The target is the bacterial flagellar biosynthesis repressor FlbT.

Target sequence: MPLKVRLKPSEKIVINGAVVTAGDSGATLVLHNKAALLRAKDIMQESDANTPAKRIYFMIMLMYLDPESKQDYMDRYMEFMMDMMSAVQLPPIKKSLSLIHLDVANGDLYRALKTCRAVMKLESELLEYEQTDVETKETAS

Starting nanobody, numbered sequentially along the chain: QVQLVESGGGLVQPGRSLRLSCAASGYTISGRYTAWYRQAPGKQRELVASIYGDDFIVYADSVKGRFTISRDNGKNTVYLQMNSLKPEDTAVYYCNVGGSSYWGQGTQVTVSS

Computed backbone of the complex, before any changes:
């Protein structure tokens, strides 16, 4: 099943661990075989994995992009997931963590990454809300 | 030395029930991740059910509503209650504790008329 991937000018993508950059006019790639691919915007650097959800994302990303080392990353993923599961109180986040774990456990790593991006967005919004709530409480008292 | 001893597998007719047990020694399961996986011939091992704490329970879609994972911390044992068994549930079932760290030897479940 061919997969078409459109790249903007100079856009980077990782395909099976190889970094590919489109030329100045962009490109359309046609993949005739299954491949692990992730656009540059969805690649996380280790230094940026500084929240519970981001640490989980980073491990799943490594398992997806480097399947030959998957077992090494799985142990770290389990530690981060268990830590986050123990800390989370909000039901929508608990549900999303359960879906991520089901996908990871069954090897559906791309889908797990998509769900984890949604969790990271909610995590970011909660941190912003908590800062706003603290500022509101200070002015009201 | 961590040991996981699975029991309760067997041959049953479709629609019947089985209860699998995994008794742990050398490892305290209370408050920790425990799971059941299964592997049918020619297939990859897949998650059936997992439990972390009392609140994080995950089921594969194929078993949701039919299987129940539970544990008894006093007996240091995790269970899988399997109701309404189908031929598709035929597999070797494995207990897992501590994430990827510890696995049982597996117990065969065969559902056949």
């Amino acid at each position: 099943m061919p997969l078409k991937v459109r790249l903007k000018p100079s856009e980077k993508i990782v395909i099976n661990g190889a970094v590919v950059t489109a030329g100045d006019s962009g490109a359309t790639l046609v993949l005739h075989n299954k491949a692990a691919l992730l656009r540059a915007k969805d690649i996380m650097q280790e230094s940026d994995a500084n929240t519970p959800a981001k640490r989980i994302y980073f491990m799943i990303m490594l398992m997806y992009l480097d399947p030959e080392s998957k077992q090494d990353y799985m142990d770290r993923y389990m530690e981060f997931m268990m830590d986050m599961m123990s800390a989370v109180q909000l039901p929508p986040i608990k549900k999303s963590l359960s879906l991520i774990h089901l996908d990871v456990a069954n090897g559906d790593l791309y889908r797990a990454l998509k769900t984890c991006r949604a969790v990271m967005k909610l995590e970011s919004e909660l941190l912003e809300y908590e800062q706003t709530d603290v500022e509101t409480k200070e002015t009201a008292s | 030395q961590v040991q996981l001893v699975e029991s309760g597998g067997g041959l049953v007719q479709p629609g019947r029930s089985l209860r699998l047990s995994c008794a742990a020694s050398g490892y305290t399961i209370s408050g920790r991740y425990t799971a059941w996986y299964r592997q049918a011939p020619g297939k990859q091992r897949e998650l059936v059910a997992s439990i972390y704490g009392d609140d994080f329970i995950v089921y594969a879609d194929s078993v949701k509503g039919r299987f129940t994972i539970s544990r008894d911390n006093g007996k240091n044992t995790v269970y899988l209650q399997m109701n309404s068994l189908k031929p598709e549930d035929t597999a070797v079932y494995y207990c897992n504790v501590g994430g990827s760290s510890y696995w049982g030897q597996g117990t065969q479940v065969t559902v056949s008329s």

All structures and outcomes here are computed, so each shift in binding is a prediction rather than a measurement.

## Trial 1: Tyr33

Tyr33Thr, in the nanobody's CDR1, scores below the starting design. The tyrosine lies against target Met78, Met82 and His101 and hydrogen-bonds to the histidine. With threonine, no reliable binding pose emerges, perhaps because so short a side chain cannot span those residues.

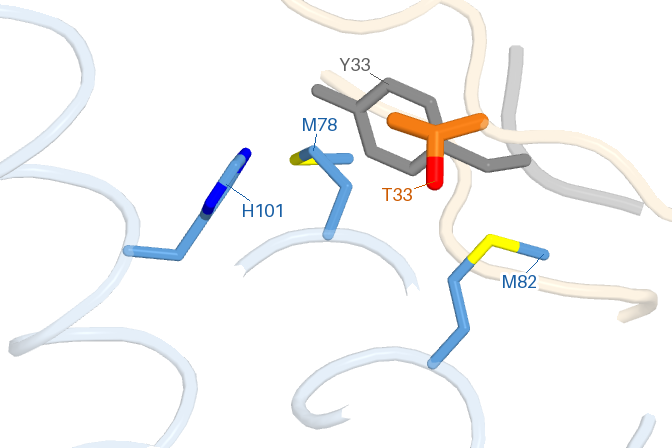
Tyr33Thr near target Met78, Met82 and His101, with the old side chain in gray, the new one in orange and the target's residues in blue. Throughout, dashed lines are the polar contacts of just the one model drawn; the description keeps to bonds found in a majority of the models.

## Trial 2: Ser100

Ser100Arg, in CDR3, is expected to reduce affinity relative to the starting design. The serine hydrogen-bonds to target Asp75. Arginine could in principle form a salt bridge there, but the variant cannot be placed with confidence. A nearby opposite charge does not guarantee that a substitution will help.

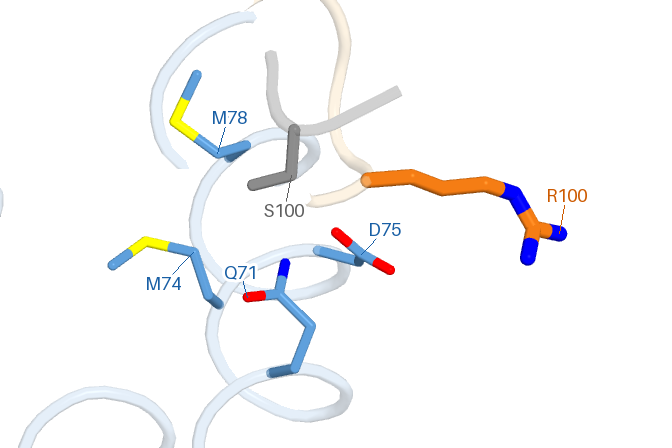
Ser100Arg with target Gln71, Met74, Asp75 and Met78.

## Trial 3: Gly99

Gly99Asn, also in CDR3, brings a large predicted gain and becomes the current lead. Glycine only grazes target Met78 and Met82. Asparagine rests on Met74 and Met78, hydrogen-bonds to Asp75 and makes a backbone hydrogen bond to Gln71. Its compact amide seems well suited to a stretch of helix where polar groups adjoin methionines.

The whole pose also shifts. Binder Phe56 gains target Met81 and His101 but leaves Leu97, binder Tyr33 leaves Met82, and the salt bridge from binder Asp55 to target Lys94 breaks. The gain may therefore reflect the new seating as well as the local bonds.

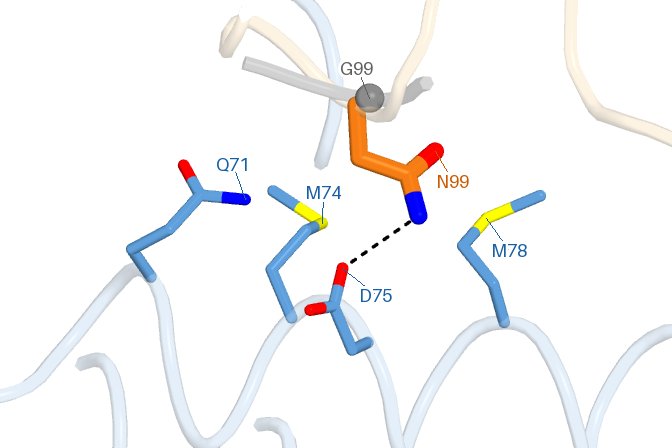
Gly99Asn with target Gln71, Met74, Asp75 and Met78, the old binder laid onto the new pose.

## Trial 4: Val58 and Ser100

Val58Ser + Ser100Thr ranks far worse than the current lead, and its pose is uncertain. In the lead, Val58 of CDR2 fits against target Ser98, His101 and Leu102, while Ser100 now just brushes Gln71. Losing the valine's nonpolar surface is a plausible cause, although the two changes cannot be separated.

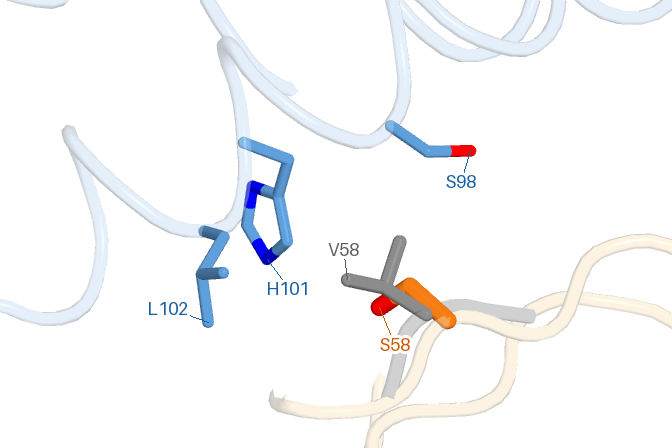
Val58Ser with target Ser98, His101 and Leu102, the variant laid onto the earlier design's pose.

## Trial 5: Ser50 and Phe56

A large predicted loss follows Ser50Asn + Phe56Tyr, both in CDR2. In the current lead, Ser50 makes only glancing contact with target His101, and Phe56 covers Met81, Met85 and His101. The variant has no dependable pose. Asparagine might crowd the histidine, or the added hydroxyl might unsettle the ring's place on the methionines.

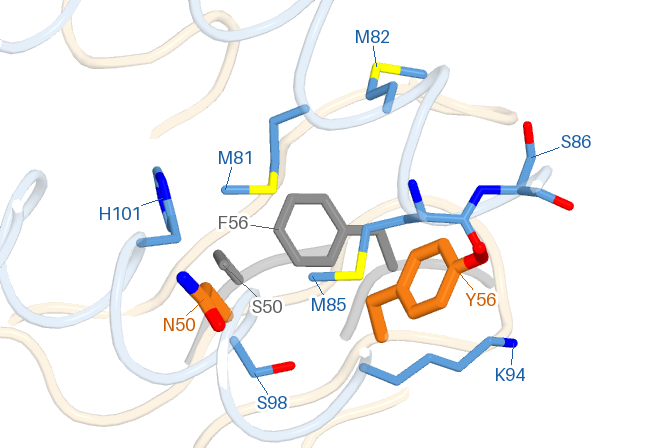
Ser50Asn and Phe56Tyr with target Met81, Met85, Lys94, Ser98 and His101.

## Trial 6: Tyr33 and Val58

Tyr33Met + Val58Thr scores far below the current lead, again without a trustworthy pose. Tyr33 had contacted target Met78 and hydrogen-bonded to His101, a bond that methionine is poorly equipped to replace. Threonine keeps the shape of Val58 but brings a hydroxyl to its site on Ser98, His101 and Leu102. Either change could be responsible.

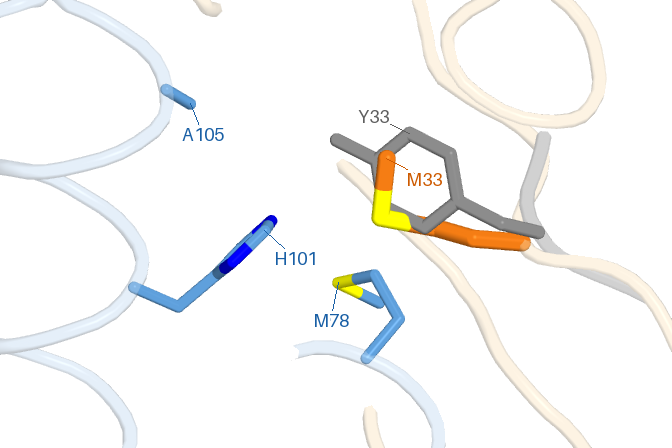
Tyr33Met with target Met78, His101 and Ala105, the variant laid onto the earlier design's pose.

## Trial 7: Tyr33

Tyr33Thr, this time on the lead carrying Asn99, is expected to reduce affinity sharply. The tyrosine's packing on target Met78 and His101, and its hydrogen bond to the latter, give way to an uncertain pose. Since threonine lowers the ranking in both backgrounds, the CDR3 bonds apparently cannot compensate for removing this ring.

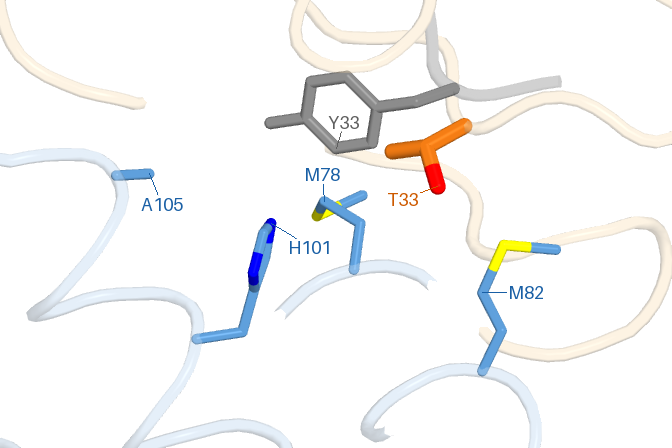
Tyr33Thr with target Met78, Met82, His101 and Ala105.

## Trial 8: Arg32

Arg32Lys, in CDR1, scores level with the current lead and is not kept. Neither side chain makes lasting contact with the target, and the positive charge is preserved, which is consistent with a neutral result.

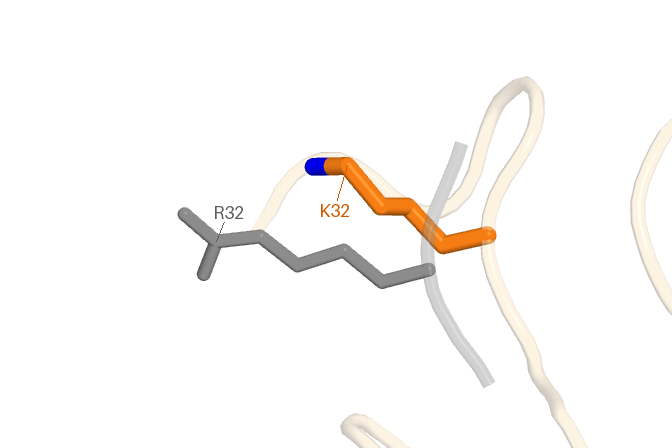
Arg32Lys, with no target residue close enough to be drawn.

## Trial 9: Ile57 and Ser101

With Ile57Asn + Ser101Gln, the design ranks far worse than the current lead. Position 57 in CDR2 skims target Ser98 both before and after, and position 101 in CDR3 loses only a marginal contact with Gln71. These contacts do not explain so large a drop. An effect on the nanobody's own loop conformations is one possibility.

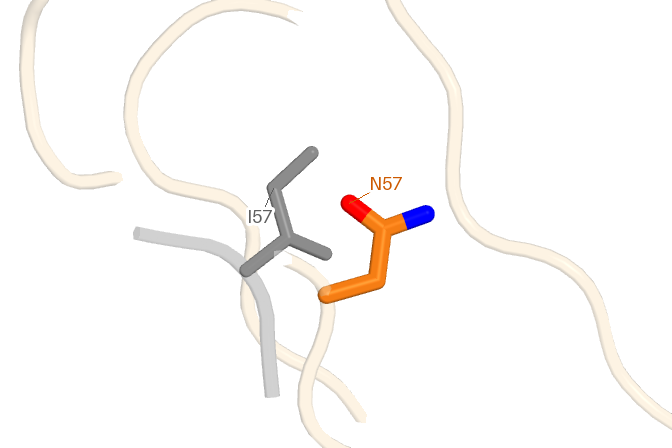
Ile57Asn, with no target residue near enough to be shown.

## Trial 10: Tyr33

Tyr33His gives a predicted loss against the current lead. Like tyrosine, the new histidine packs against target Met78 and His101 and hydrogen-bonds to His101, so the contacts alone do not account for the difference. A smaller, more polar ring may simply cover the methionine less effectively.

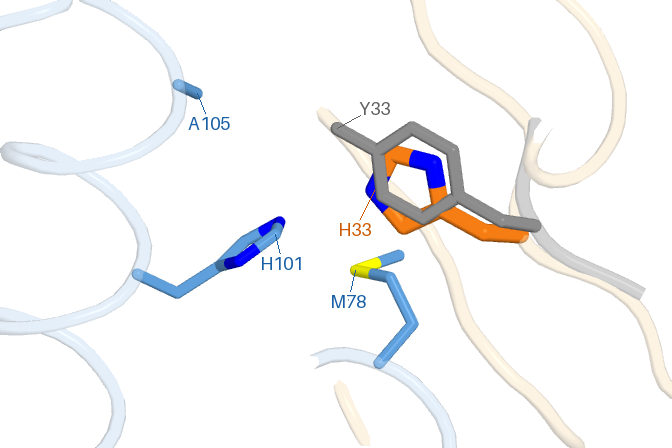
Tyr33His with target Met78, His101 and Ala105.

## Trial 11: Arg32 and Ser100

Arg32Lys + Ser100Leu is expected to enhance affinity, and both changes enter the current lead. Lys32 still has no stable contact with the target. Leu100, however, settles onto target Met74, whereas serine had only brushed Gln71. Because Arg32Lys alone was neutral, the leucine probably supplies the gain. Its branched hydrocarbon suits a methionine neighbor in a way that the charged or polar residues tried here may not.

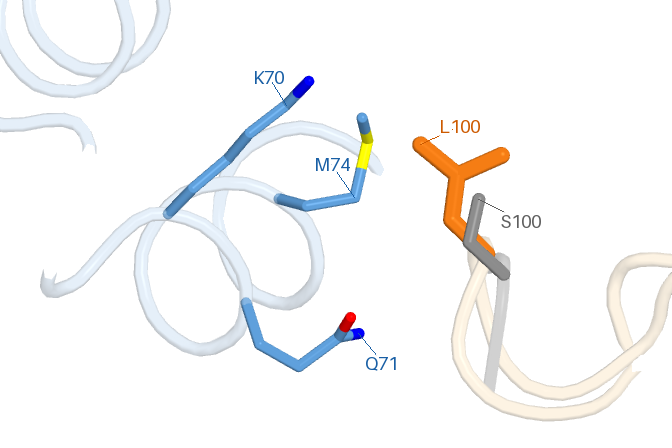
Ser100Leu with target Lys70, Gln71 and Met74.

## Trial 12: Thr34

Thr34Ser leaves predicted binding essentially unchanged, and the current lead keeps its threonine. Although this CDR1 position is next to Tyr33, neither residue tried there engages the target consistently, so the missing methyl group seems to matter little.

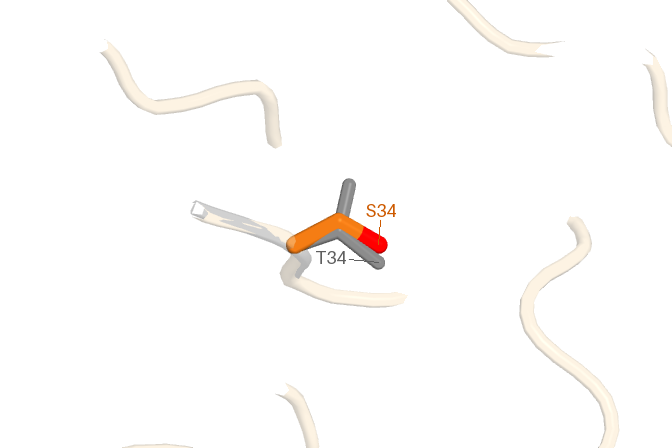
Thr34Ser, with no target residue within drawing range.

## Trial 13: Tyr52 and Phe56

Tyr52Trp + Phe56Tyr, both in CDR2, scores below the current lead. Tryptophan extends the contacts of Tyr52, on target Met78 and Met82, to Met81, Met85 and His101. Tyr56 keeps Met85 but leaves Met81 and His101, instead lying against Lys94 and hydrogen-bonding to its backbone and to Ser98.

Elsewhere, binder Tyr37 loses a hydrogen bond to the backbone of target Ala105, Val58 loses contact with His101, and Asn99 loses its backbone bond to Gln71. The larger pair of side chains seems to gain local contacts at the expense of the wider fit, though neither can be blamed alone.

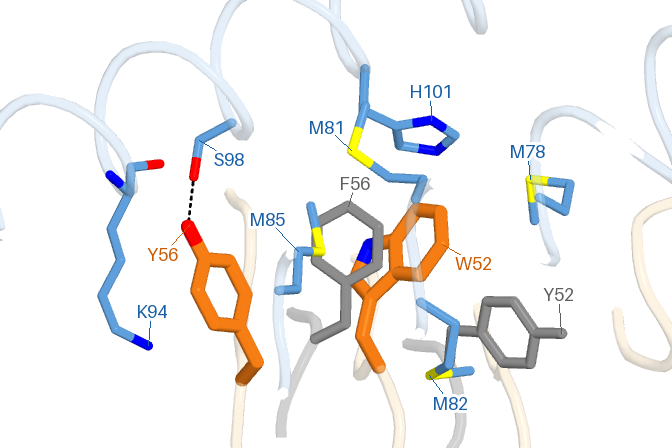
Tyr52Trp and Phe56Tyr with target Met78, Met81, Met82, Met85, Lys94, Ser98 and His101.

## Trial 14: Tyr52

Tyr52Leu ranks better than the current lead and replaces it. Leucine keeps the contacts with target Met78 and Met82 and adds Met81, while binder Phe56 gives up His101. The tyrosine made no hydrogen bond to the target, so little is sacrificed with its hydroxyl. A compact aliphatic side chain probably nestles among these flexible methionines more easily than a broad ring.

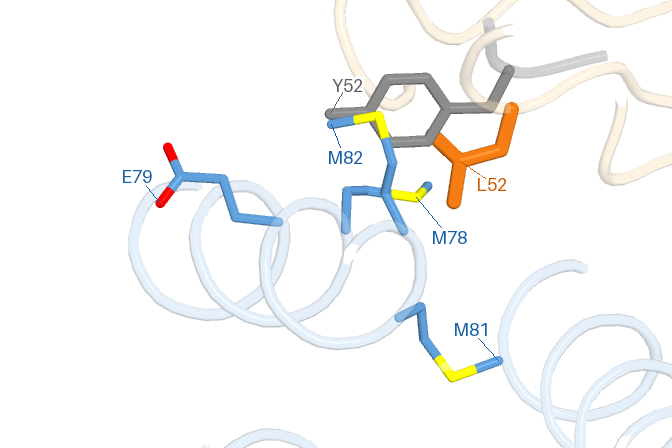
Tyr52Leu with target Met78, Glu79, Met81 and Met82.

## Trial 15: Tyr33 and Asn99

Tyr33Trp + Asn99Gln produces a large predicted loss against the current lead. Trp33 preserves the tyrosine's packing on target Met78 and His101, along with the hydrogen bond. Gln99 lies on Met74 and Met78 but lacks the asparagine's bonds to Gln71 and Asp75. Binder Leu100 also comes off Met74, while Phe56 regains His101. The weakened CDR3 anchorage is a likely cause, although the tryptophan's bulk may contribute.

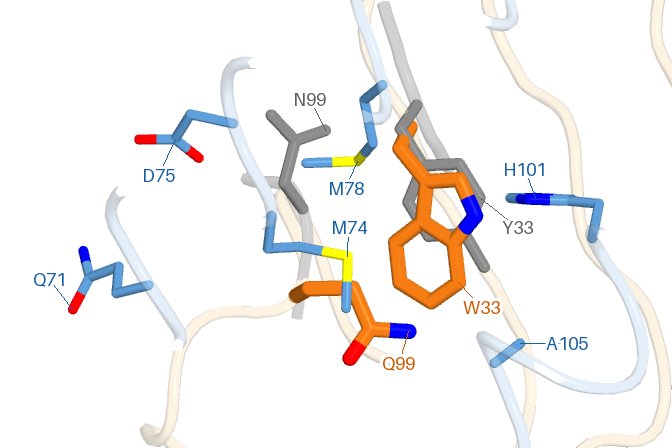
Tyr33Trp and Asn99Gln with target Gln71, Met74, Asp75, Met78 and His101.

## Trial 16: Tyr33 and Asn99

Tyr33Trp + Asn99Tyr scores far below the current lead. Trp33 spreads over target Met74, Met78, His101 and Ala105 but loses the hydrogen bond to His101. Tyr99 reaches Lys70 and Met74 and hydrogen-bonds to the backbone of Val104, abandoning Gln71, Asp75 and Met78. Binder Leu52 and Phe56 both pick up His101, and Leu100 again leaves Met74. The added packing apparently cannot replace the original polar anchors, though neither change is tested alone.

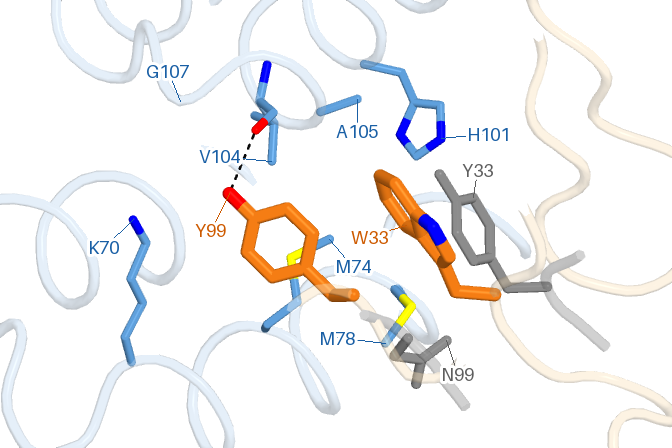
Tyr33Trp and Asn99Tyr with target Lys70, Met74, Met78, His101, Val104 and Ala105.

## The final design

The best design overall is that of trial 14, carrying Arg32Lys + Tyr52Leu + Gly99Asn + Ser100Leu. It ranks far better than the starting nanobody, and its interface is predicted with confidence.

Final sequence: QVQLVESGGGLVQPGRSLRLSCAASGYTISGKYTAWYRQAPGKQRELVASILGDDFIVYADSVKGRFTISRDNGKNTVYLQMNSLKPEDTAVYYCNVGNLSYWGQGTQVTVSS

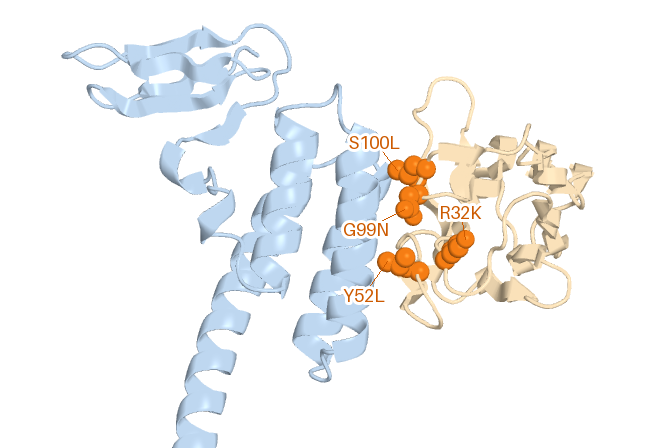
The whole final complex, with the target in pale blue, the binder in pale orange and the side chains that differ from the start as orange spheres.

## What FlbT asks of a binder

The predictions favor medium-sized nonpolar side chains on the target's methionine-rich helical surface. Binder Leu52 covers Met78, Met81 and Met82, Leu100 covers Met74, and Phe56 bridges from Met81 and Met85 to Leu97 and Ser98. Binder Val58 lies against Ser98, His101 and Leu102. In the framework, Tyr37 contacts Ala105, and Leu47 contacts Leu102 and Ala105 and makes a backbone hydrogen bond to Asn106, though neither position was varied.

The favored polar anchors are binder Tyr33, which rests on target Met78 and hydrogen-bonds to His101, and Asn99, which bonds to Gln71 and Asp75 and gave the largest predicted gain. Conservative changes at binder positions 32 and 34 make little difference.

The predictions argue against threonine or histidine at position 33, and against arginine at 100 in the starting pose. With less certainty, because the changes came in pairs, they also disfavor methionine or tryptophan at 33, tryptophan at 52, tyrosine at 56, polar residues at 58, longer side chains at 99, and the Ser50Asn, Ile57Asn and Ser101Gln changes. On this surface, extra bulk that displaces established contacts is expected to cost more than it adds.